# Mutating a minibinder against a DinB-like protein

The target is a DinB-like domain-containing protein from Exiguobacterium, and the design is a 66-residue minibinder.

Target sequence: MLRIRYELIRFRKDLARYTMSDLRYKHAPSIWSIGQMFDHLILVAEEYLEEADRCLRGEGELGGEKTSFGEKLFERGDFPAIKIELPPEMNQPPNNTDSKDRLRERMTILISKMDTLESRLNDADDNRKTLHGGFGWLNAREWFNLIEMHTRHHRRQQHDLETWLRQKDL

Starting design: MRKTYRYGELPENARRLAEEEARINGVTVPEDQELVVTYPPDEDEEYVELAVAALFAYGELFLGDQ

In silico complex, binder last:
């Protein structure tokens, strides 16, 4: 319970160490800025949280299986440590225009919504599921747990981006 | 490890899984579609292949992974 929000709270705290220039900096056109990484974390968490809420509202279907990838993901409890270069037509870059204060506000609202939804998970019907195209059919608890796994996955990306920031200043 | 996967050249197991997921999602994947992934040498290559299969079939699975 308490650990699921931990990674997002840590990322929110990390915002304090970036200037606005740091948030905008792109090492290369194909490399996201730190601001874009934060926008992506928020958008994906909001998407997964909405799917969890759909399950709790009784939407979706009863039953259904994960894909082979989804089964391995939840068995391991961790994404593979990969970076993926998508073709431009498969990728919509995240927003690089939010201020630091706006990103912090968005994360605070997200964490509050997660706290509210988490209180409903104890009574969730684990057989009520919605479909993710890559992971298969997931119930509310699984969608909620996925937020933490995905957020933690991006910690490596954050470190790489910070390394490029340090190189920029030299 | 930096590795290029081409859909038409996926290993048999990964291709089968991607085709199954593509049918579920109503997606047709071009045979010449490519994805480039980077991962540590000690990562589970079979798990990487499962992720690649899902990414081909869904396309939005790992948006934001650079």
């Amino acid at each position: 319970m308490l650990r699921i929000r931990y990674e997002l709270i840590r990322f929110r705290k990390d915002l304090a160490r970036y200037t606005m220039s740091d948030l905008r900096y792109k090492h290369a056109p194909s490399i996201w800025s730190i601001g874009q990484m934060f926008d992506h974390l928020i958008l994906v968490a909001e998407e997964y949280l909405e799917e969890a809420d759909r399950c709790l509202r009784g939407e979706g279907e009863l039953g259904g299986e994960k894909t082979s990838f989804g089964e391995k993901l939840f068995e391991r409890g961790d994404f593979p440590a990969i970076k993926i270069e998508l073709p431009p037509e498969m990728n919509q870059p995240p927003n690089n225009t939010d201020s630091k204060d706006r990103l912090r506000e968005r994360m605070t609202i997200l964490i509050s919504k997660m706290d509210t939804l988490e209180s409903r998970l104890n009574d969730a019907d684990d057989n009520r599921k919605t479909l993710h195209g890559g992971f298969g059919w997931l119930n509310a608890r699984e969608w909620f747990n996925l937020i933490e796994m995905h957020t933690r996955h991006h910690r490596r990306q954050q470190h790489d981006l910070e390394t490029w920031l340090r190189q920029k200043d030299l | 490890m930096r590795k290029t996967y081409r859909y038409g050249e996926l290993p048999e197991n990964a291709r089968r899984l991607a085709e199954e997921e593509a049918r579920i999602n109503g997606v047709t994947v071009p045979e010449d579609q490519e994805l480039v992934v980077t991962y540590p040498p000690d990562e589970d290559e079979e798990y990487v292949e499962l992720a690649v299969a899902a990414l081909f079939a869904y396309g939005e699975l790992f948006l934001g992974d650079q």

Every structure and binding effect here is computed, not measured.

The binder's second strand runs along a target loop, with V36 and T38 making backbone hydrogen bonds to the target's E85 and K83. Its second helix covers the target's F69 and sets Y47 among the neighboring side chains. The first helix reaches the target's T67 and G133, while the tail extends to the target's W32 and H153.

Each trial mutates the best design so far, called the parent.

## Trial 1: G to P at position 59

G59, in the binder's tail, only grazes the target's M90. The predicted change in binding is an increase, and this variant becomes the parent. P59 rests against M90, probably adding nonpolar contact while its ring restrains a flexible backbone.

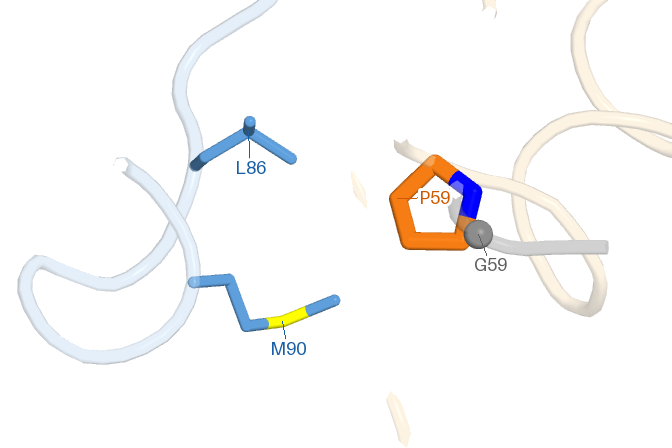
G to P at position 59, with the old residue gray, the new one orange and the target's L86 and M90 blue. Dashes in these pictures mark polar contacts in a single prediction; a bond that most other predictions lack is treated as absent in the text.

## Trial 2: E to Q at position 43

The binder's loop residue E43 forms a salt bridge with the target's R76 and hydrogen-bonds to its A81 backbone. When you put in glutamine, predicted affinity holds, and the parent stays. Q43 loses both links, but the binder's D44 pairs with R76, which may compensate.

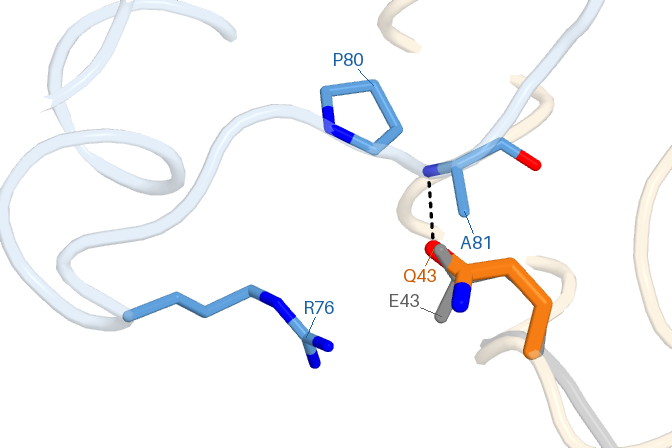
E to Q at position 43, beside the target's R76, P80 and A81.

## Trial 3: L to Y at position 17, L to M at position 63

L17, in the first helix, touches the target's T67, and the tail's L63 touches the target's W32. This variant is predicted to perform worse than the parent and is dropped. Y17 hydrogen-bonds to T67, M63 trades W32 for the target's L86, and the binder's I24 loses its contacts. Either mutation could be responsible.

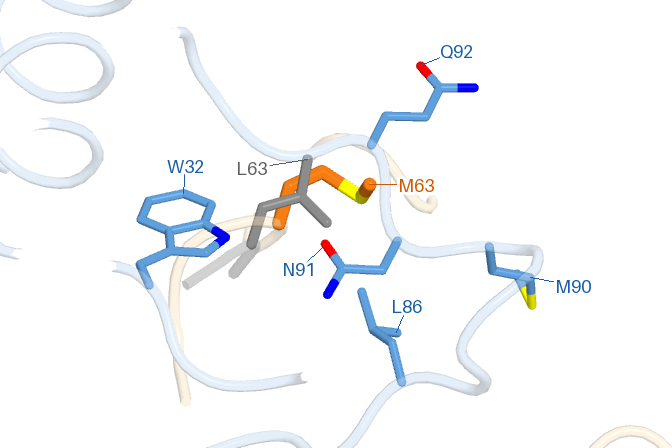
L to M at position 63, near the target's W32 and L86.

## Trial 4: I to H at position 24

I24, in the first helix, lies against the target's L131 and G133. Histidine makes predicted binding weaker, so isoleucine stays. H24 finds no lasting contact, suggesting that this patch prefers a branched hydrocarbon to a polar ring.

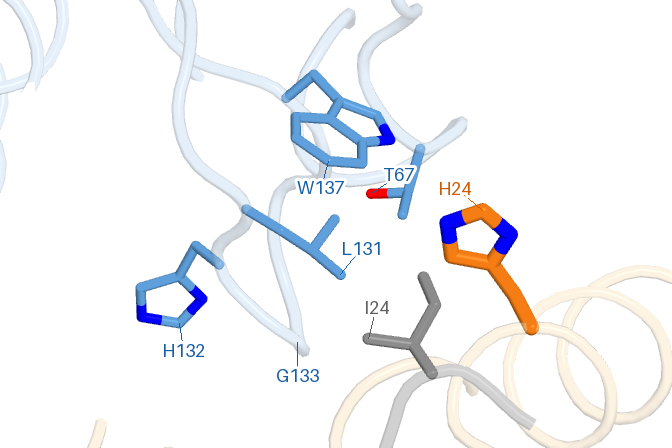
I to H at position 24, near the target's L131 and G133.

## Trial 5: V to I at position 36, L to D at position 63

The strand's V36 pairs with the target's E85, and the tail's L63 meets the target's W32. Introduced into the parent, these mutations produce no net change in computed binding, and neither is kept. Both new residues retain the old contacts, which may explain the tolerance.

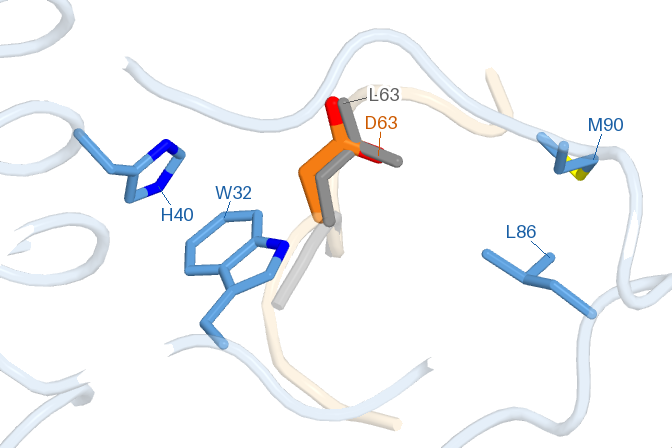
L to D at position 63, near the target's W32 and H40.

## Trial 6: V to A at position 37, A to E at position 54

The strand's V37 touches the target's I84, and A54 in the second helix touches the target's F69. The predicted result is a large decrease in binding, and the pair is dropped. The binder shifts, A37 meets the target's I82, and the binder's R2 loses its salt bridge to the target's E85. E54 still touches F69. Crowding a charge against that ring is a plausible cause, though shrinking the valine may also matter.

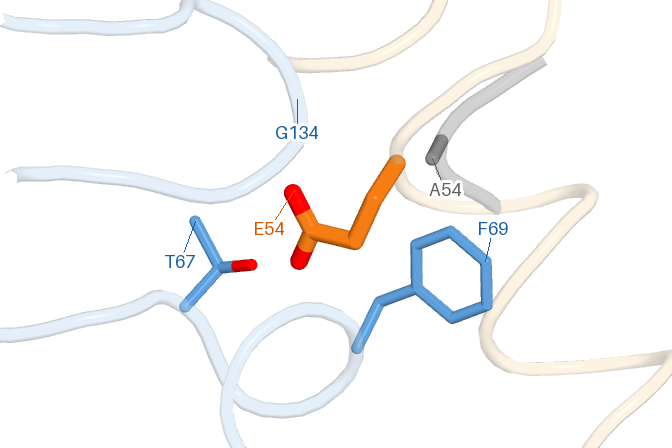
A to E at position 54, with the target's T67, F69 and G134.

## Trial 7: L to R at position 63

The parent's L63 leans on the target's W32. When you put arginine here, predicted affinity rises, making this the new parent. R63 keeps that contact and hydrogen-bonds to the target's Q92 backbone, while the binder's G64 bonds to the target's N91. A long side chain with a polar tip seems to supply both packing and an anchor.

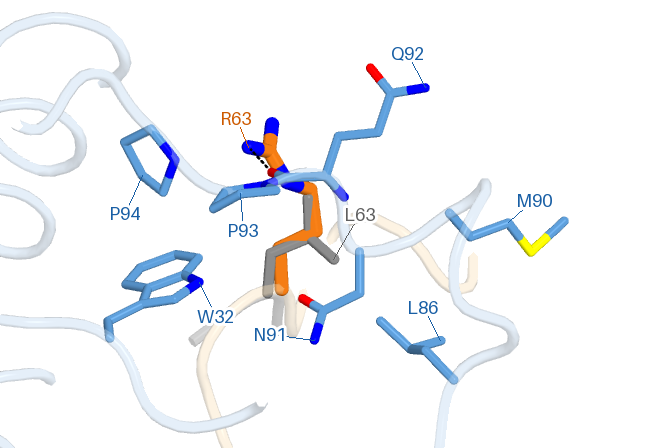
L to R at position 63, with the target's W32, N91 and Q92.

## Trial 8: Y to F at position 47, Q to R at position 66

The binder's Y47 nestles among the target's F69, L73 and F79 and hydrogen-bonds to its D78 backbone. The terminal Q66 brushes the target around I31. This variant fares worse than the parent in predicted binding and is set aside. F47 keeps the packing without the bond, R66 meets the target's L86, and the binder's R63 leaves the target's W32. The cost could lie in the helix or the rearranged tail.

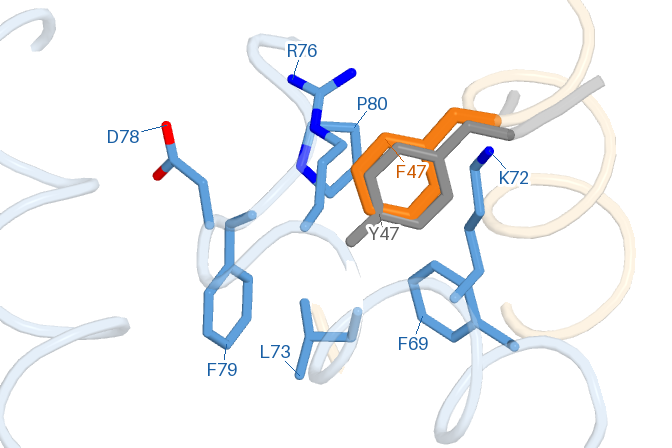
Y to F at position 47, among the target's F69, D78 and F79.

## Trial 9: E to V at position 21, L to A at position 55

E21, in the first helix, hydrogen-bonds to the target's T67 and touches its G134. L55, in the second, contacts the target's I84. Together the mutations make predicted binding stronger, and both carry forward. V21 keeps G134, A55 hardly reaches I84, and the binder's L17 and E20 settle against T67, with L17 also meeting the target's F69. Smaller side chains may let the helices seat better, but neither mutation can be credited alone.

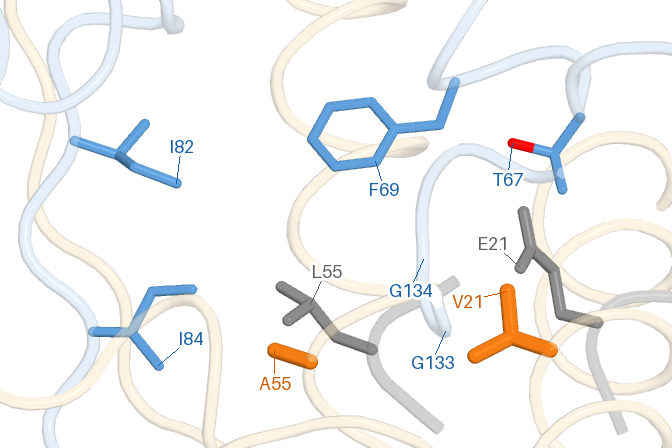
E to V at position 21 and L to A at position 55, with the target's T67, I84 and G134.

## Trial 10: N to T at position 25, E to M at position 43

The binder's N25 and E43 hydrogen-bond to the target's backbone at G133 and A81, and E43 also pairs with the target's R76. In the parent, these mutations produce no net change in modelled binding and are not kept. Those polar links disappear, but M43 lies along the target's P80, A81 and I82, and the binder's D44 takes over R76, perhaps balancing the losses.

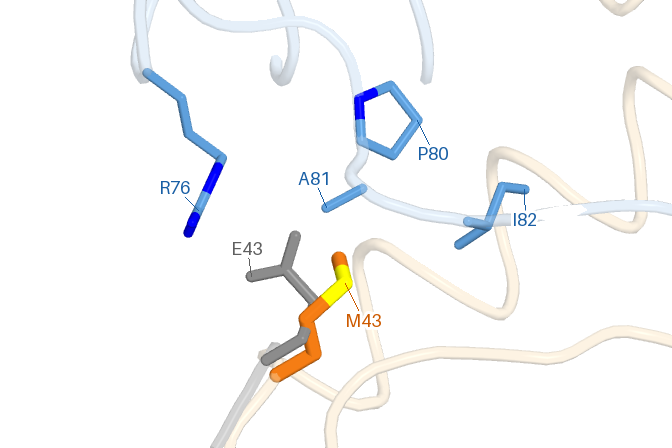
E to M at position 43, with the target's R76, P80, A81 and I82.

## Trial 11: E to N at position 20

E20, in the first helix, rests on the target's T67. No change in binding is predicted, so the parent stands. The shorter N20 scarcely reaches T67, suggesting that this contact contributes little.

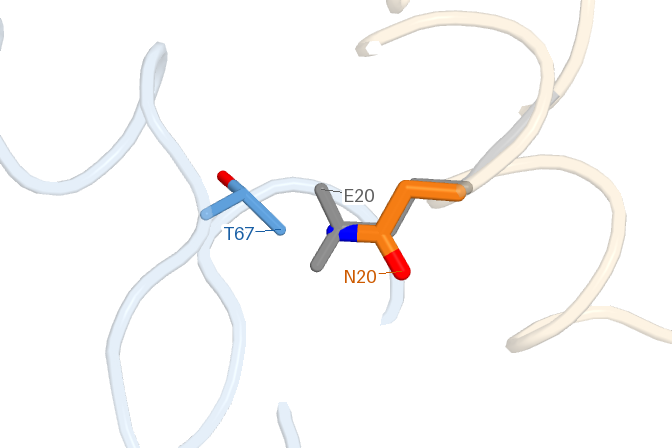
E to N at position 20, beside the target's T67.

## Trial 12: E to R at position 60

The tail's E60 has no consistent partner on the target. When you swap in arginine, computed affinity holds, and the parent remains. R60 forms a salt bridge with the target's E47, whose benefit may be offset by displacing water and restraining a flexible side chain.

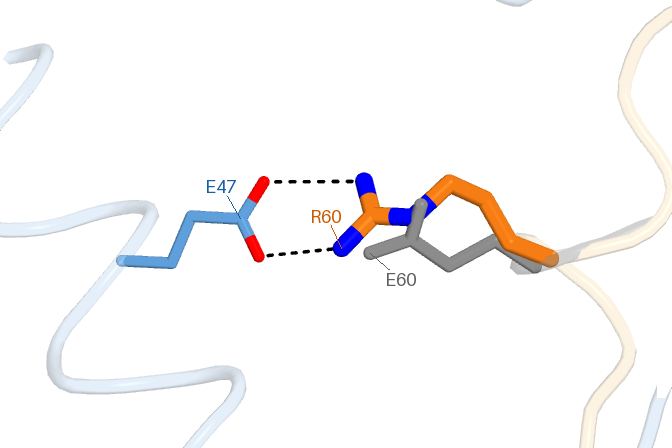
E to R at position 60, beside the target's E47.

## Trial 13: Y to F at position 47, R to Q at position 63

The binder's Y47 and R63 hydrogen-bond to the target's backbone at D78 and Q92. The variant is predicted to perform on par with the parent, which stays. F47 loses its bond but remains packed. Q63 still touches the target's W32 and bonds to its M90 backbone, possibly an equivalent anchor.

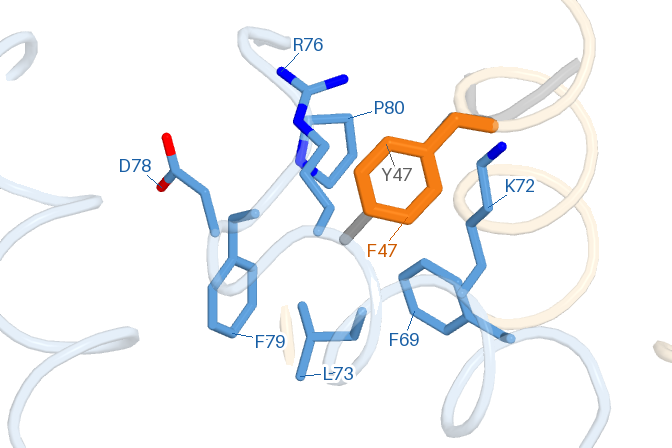
Y to F at position 47, with the target's L73, D78 and P80.

## Trial 14: Y to F at position 47

Alone, this mutation removes just the hydroxyl linking the binder's Y47 to the target's D78. It makes predicted binding no different and is not kept. F47 fills the same pocket, so the ring apparently matters more than the bond. That points toward the position 66 mutation as the liability in trial 8, although the parent differed.

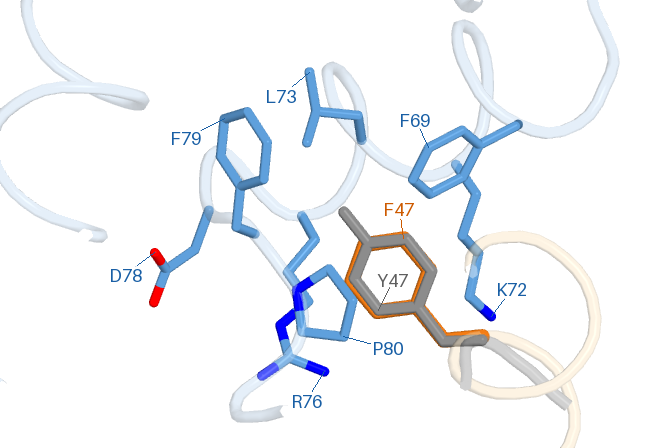
Y to F at position 47, amid the target's F69, K72, D78 and F79.

## Trial 15: N to H at position 25

N25, in the first helix, hydrogen-bonds to the target's G133 backbone. Introduced into the parent, histidine produces no net change in predicted binding, so asparagine stays. H25 makes the same bond and seems to fill the same role.

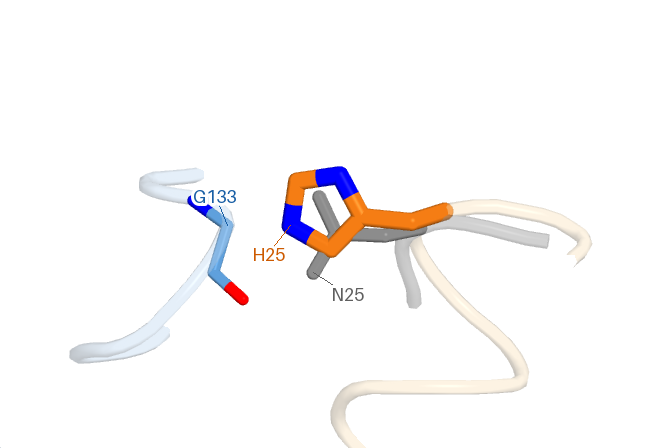
N to H at position 25, beside the target's G133.

## Trial 16: R to Q at position 63

The tail's R63 spans the target's W32 and Q92. The computed effect on binding is neutral, leaving the parent in place. Q63 touches the target's W32 and N91 and bonds to its M90 backbone, suggesting that reach and hydrogen bonding matter more than positive charge.

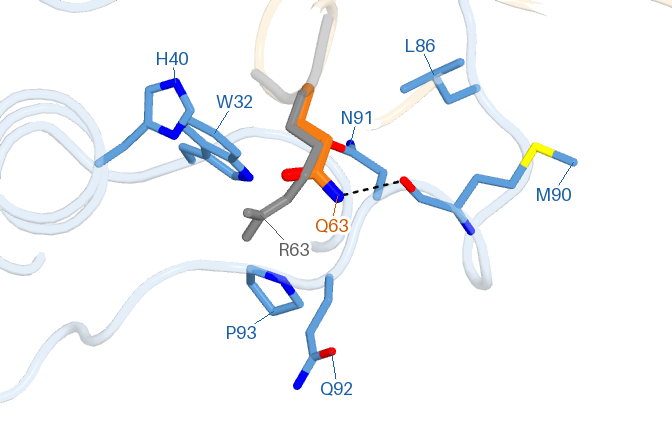
R to Q at position 63, with the target's W32, M90, N91 and Q92.

## Trial 17: V to T at position 36, Y to F at position 47

The binder's V36 pairs with the target's E85, while Y47 in the second helix bonds to the target's D78. When you make both mutations, predicted affinity holds, and neither carries forward. F47 again packs without the bond. T36 preserves the strand pairing, as might be expected of a backbone interaction.

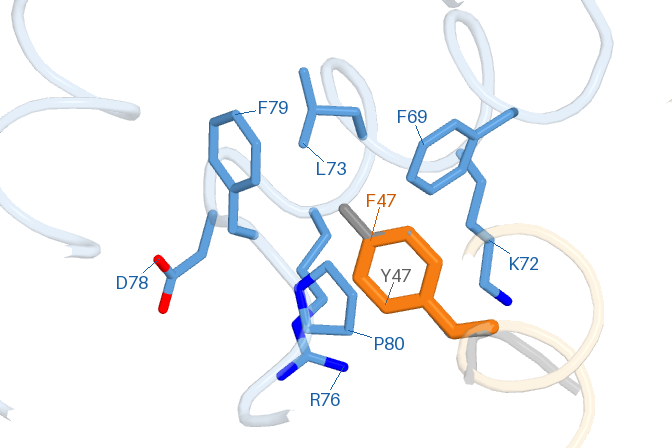
Y to F at position 47, near the target's R76, D78 and F79.

## Trial 18: E to K at position 60

The parent's E60 still makes no stable target contact. The lysine variant is predicted to bind on par with the parent and is not adopted. Like arginine, K60 forms a salt bridge with the target's E47, again apparently worth little.

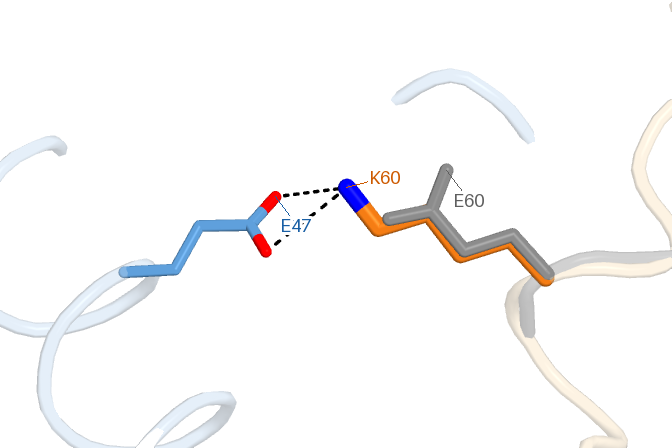
E to K at position 60, beside the target's E47.

## Trial 19: G to S at position 64

The backbone of the tail's G64 hydrogen-bonds to the target's N91 and Q157. Serine makes modelled binding no different, so glycine stays. S64 keeps only the N91 bond, and the binder's D65 loses its bond to the target's H153. The contacts do not explain why these losses are tolerated.

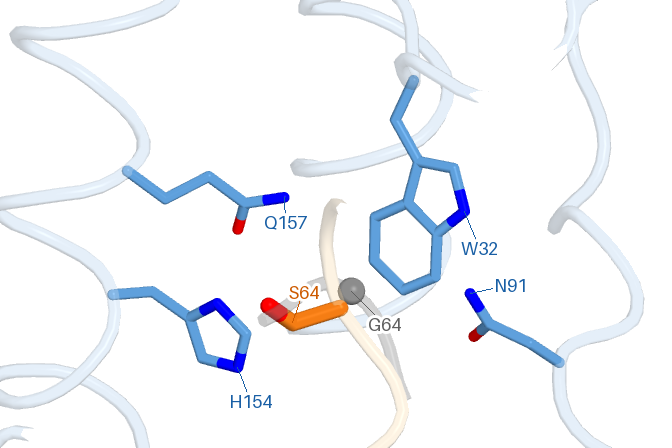
G to S at position 64, near the target's N91 and Q157.

## The best design and what the target wants

The best design comes from trial 9 and is predicted to bind far better than the start. It carries E to V at position 21, L to A at position 55, G to P at position 59 and L to R at position 63.

Final design: MRKTYRYGELPENARRLAEEVARINGVTVPEDQELVVTYPPDEDEEYVELAVAAAFAYPELFRGDQ

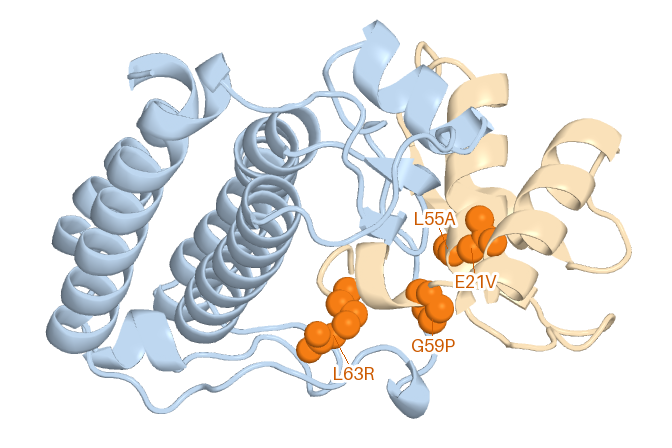
The final complex, with the target pale blue, the binder pale orange and side chains that differ from the start as orange spheres.

The predictions favor a nonpolar core edged with hydrogen bonds to the target's backbone. Binder positions 36 and 38 pair with the target's E85 and K83, and the valine between them covers the target's I82 and I84. An aromatic ring at binder position 47, tyrosine or phenylalanine, fills the pocket beside the target's F69, and isoleucine at position 24 suits the target's L131. Valine at 21 and alanine at 55 are favored as a pair. In the binder's tail, the preferences are proline at 59 and a long hydrogen-bond donor, arginine or glutamine, at 63.

The predictions argue against histidine at binder position 24 and against three combinations: tyrosine at 17 with methionine at 63, phenylalanine at 47 with arginine at 66, and especially alanine at 37 with glutamate at 54. Adding or rearranging salt bridges through positions 43 and 60 brings no expected gain, so preserving the packing appears more useful than adding charge pairs.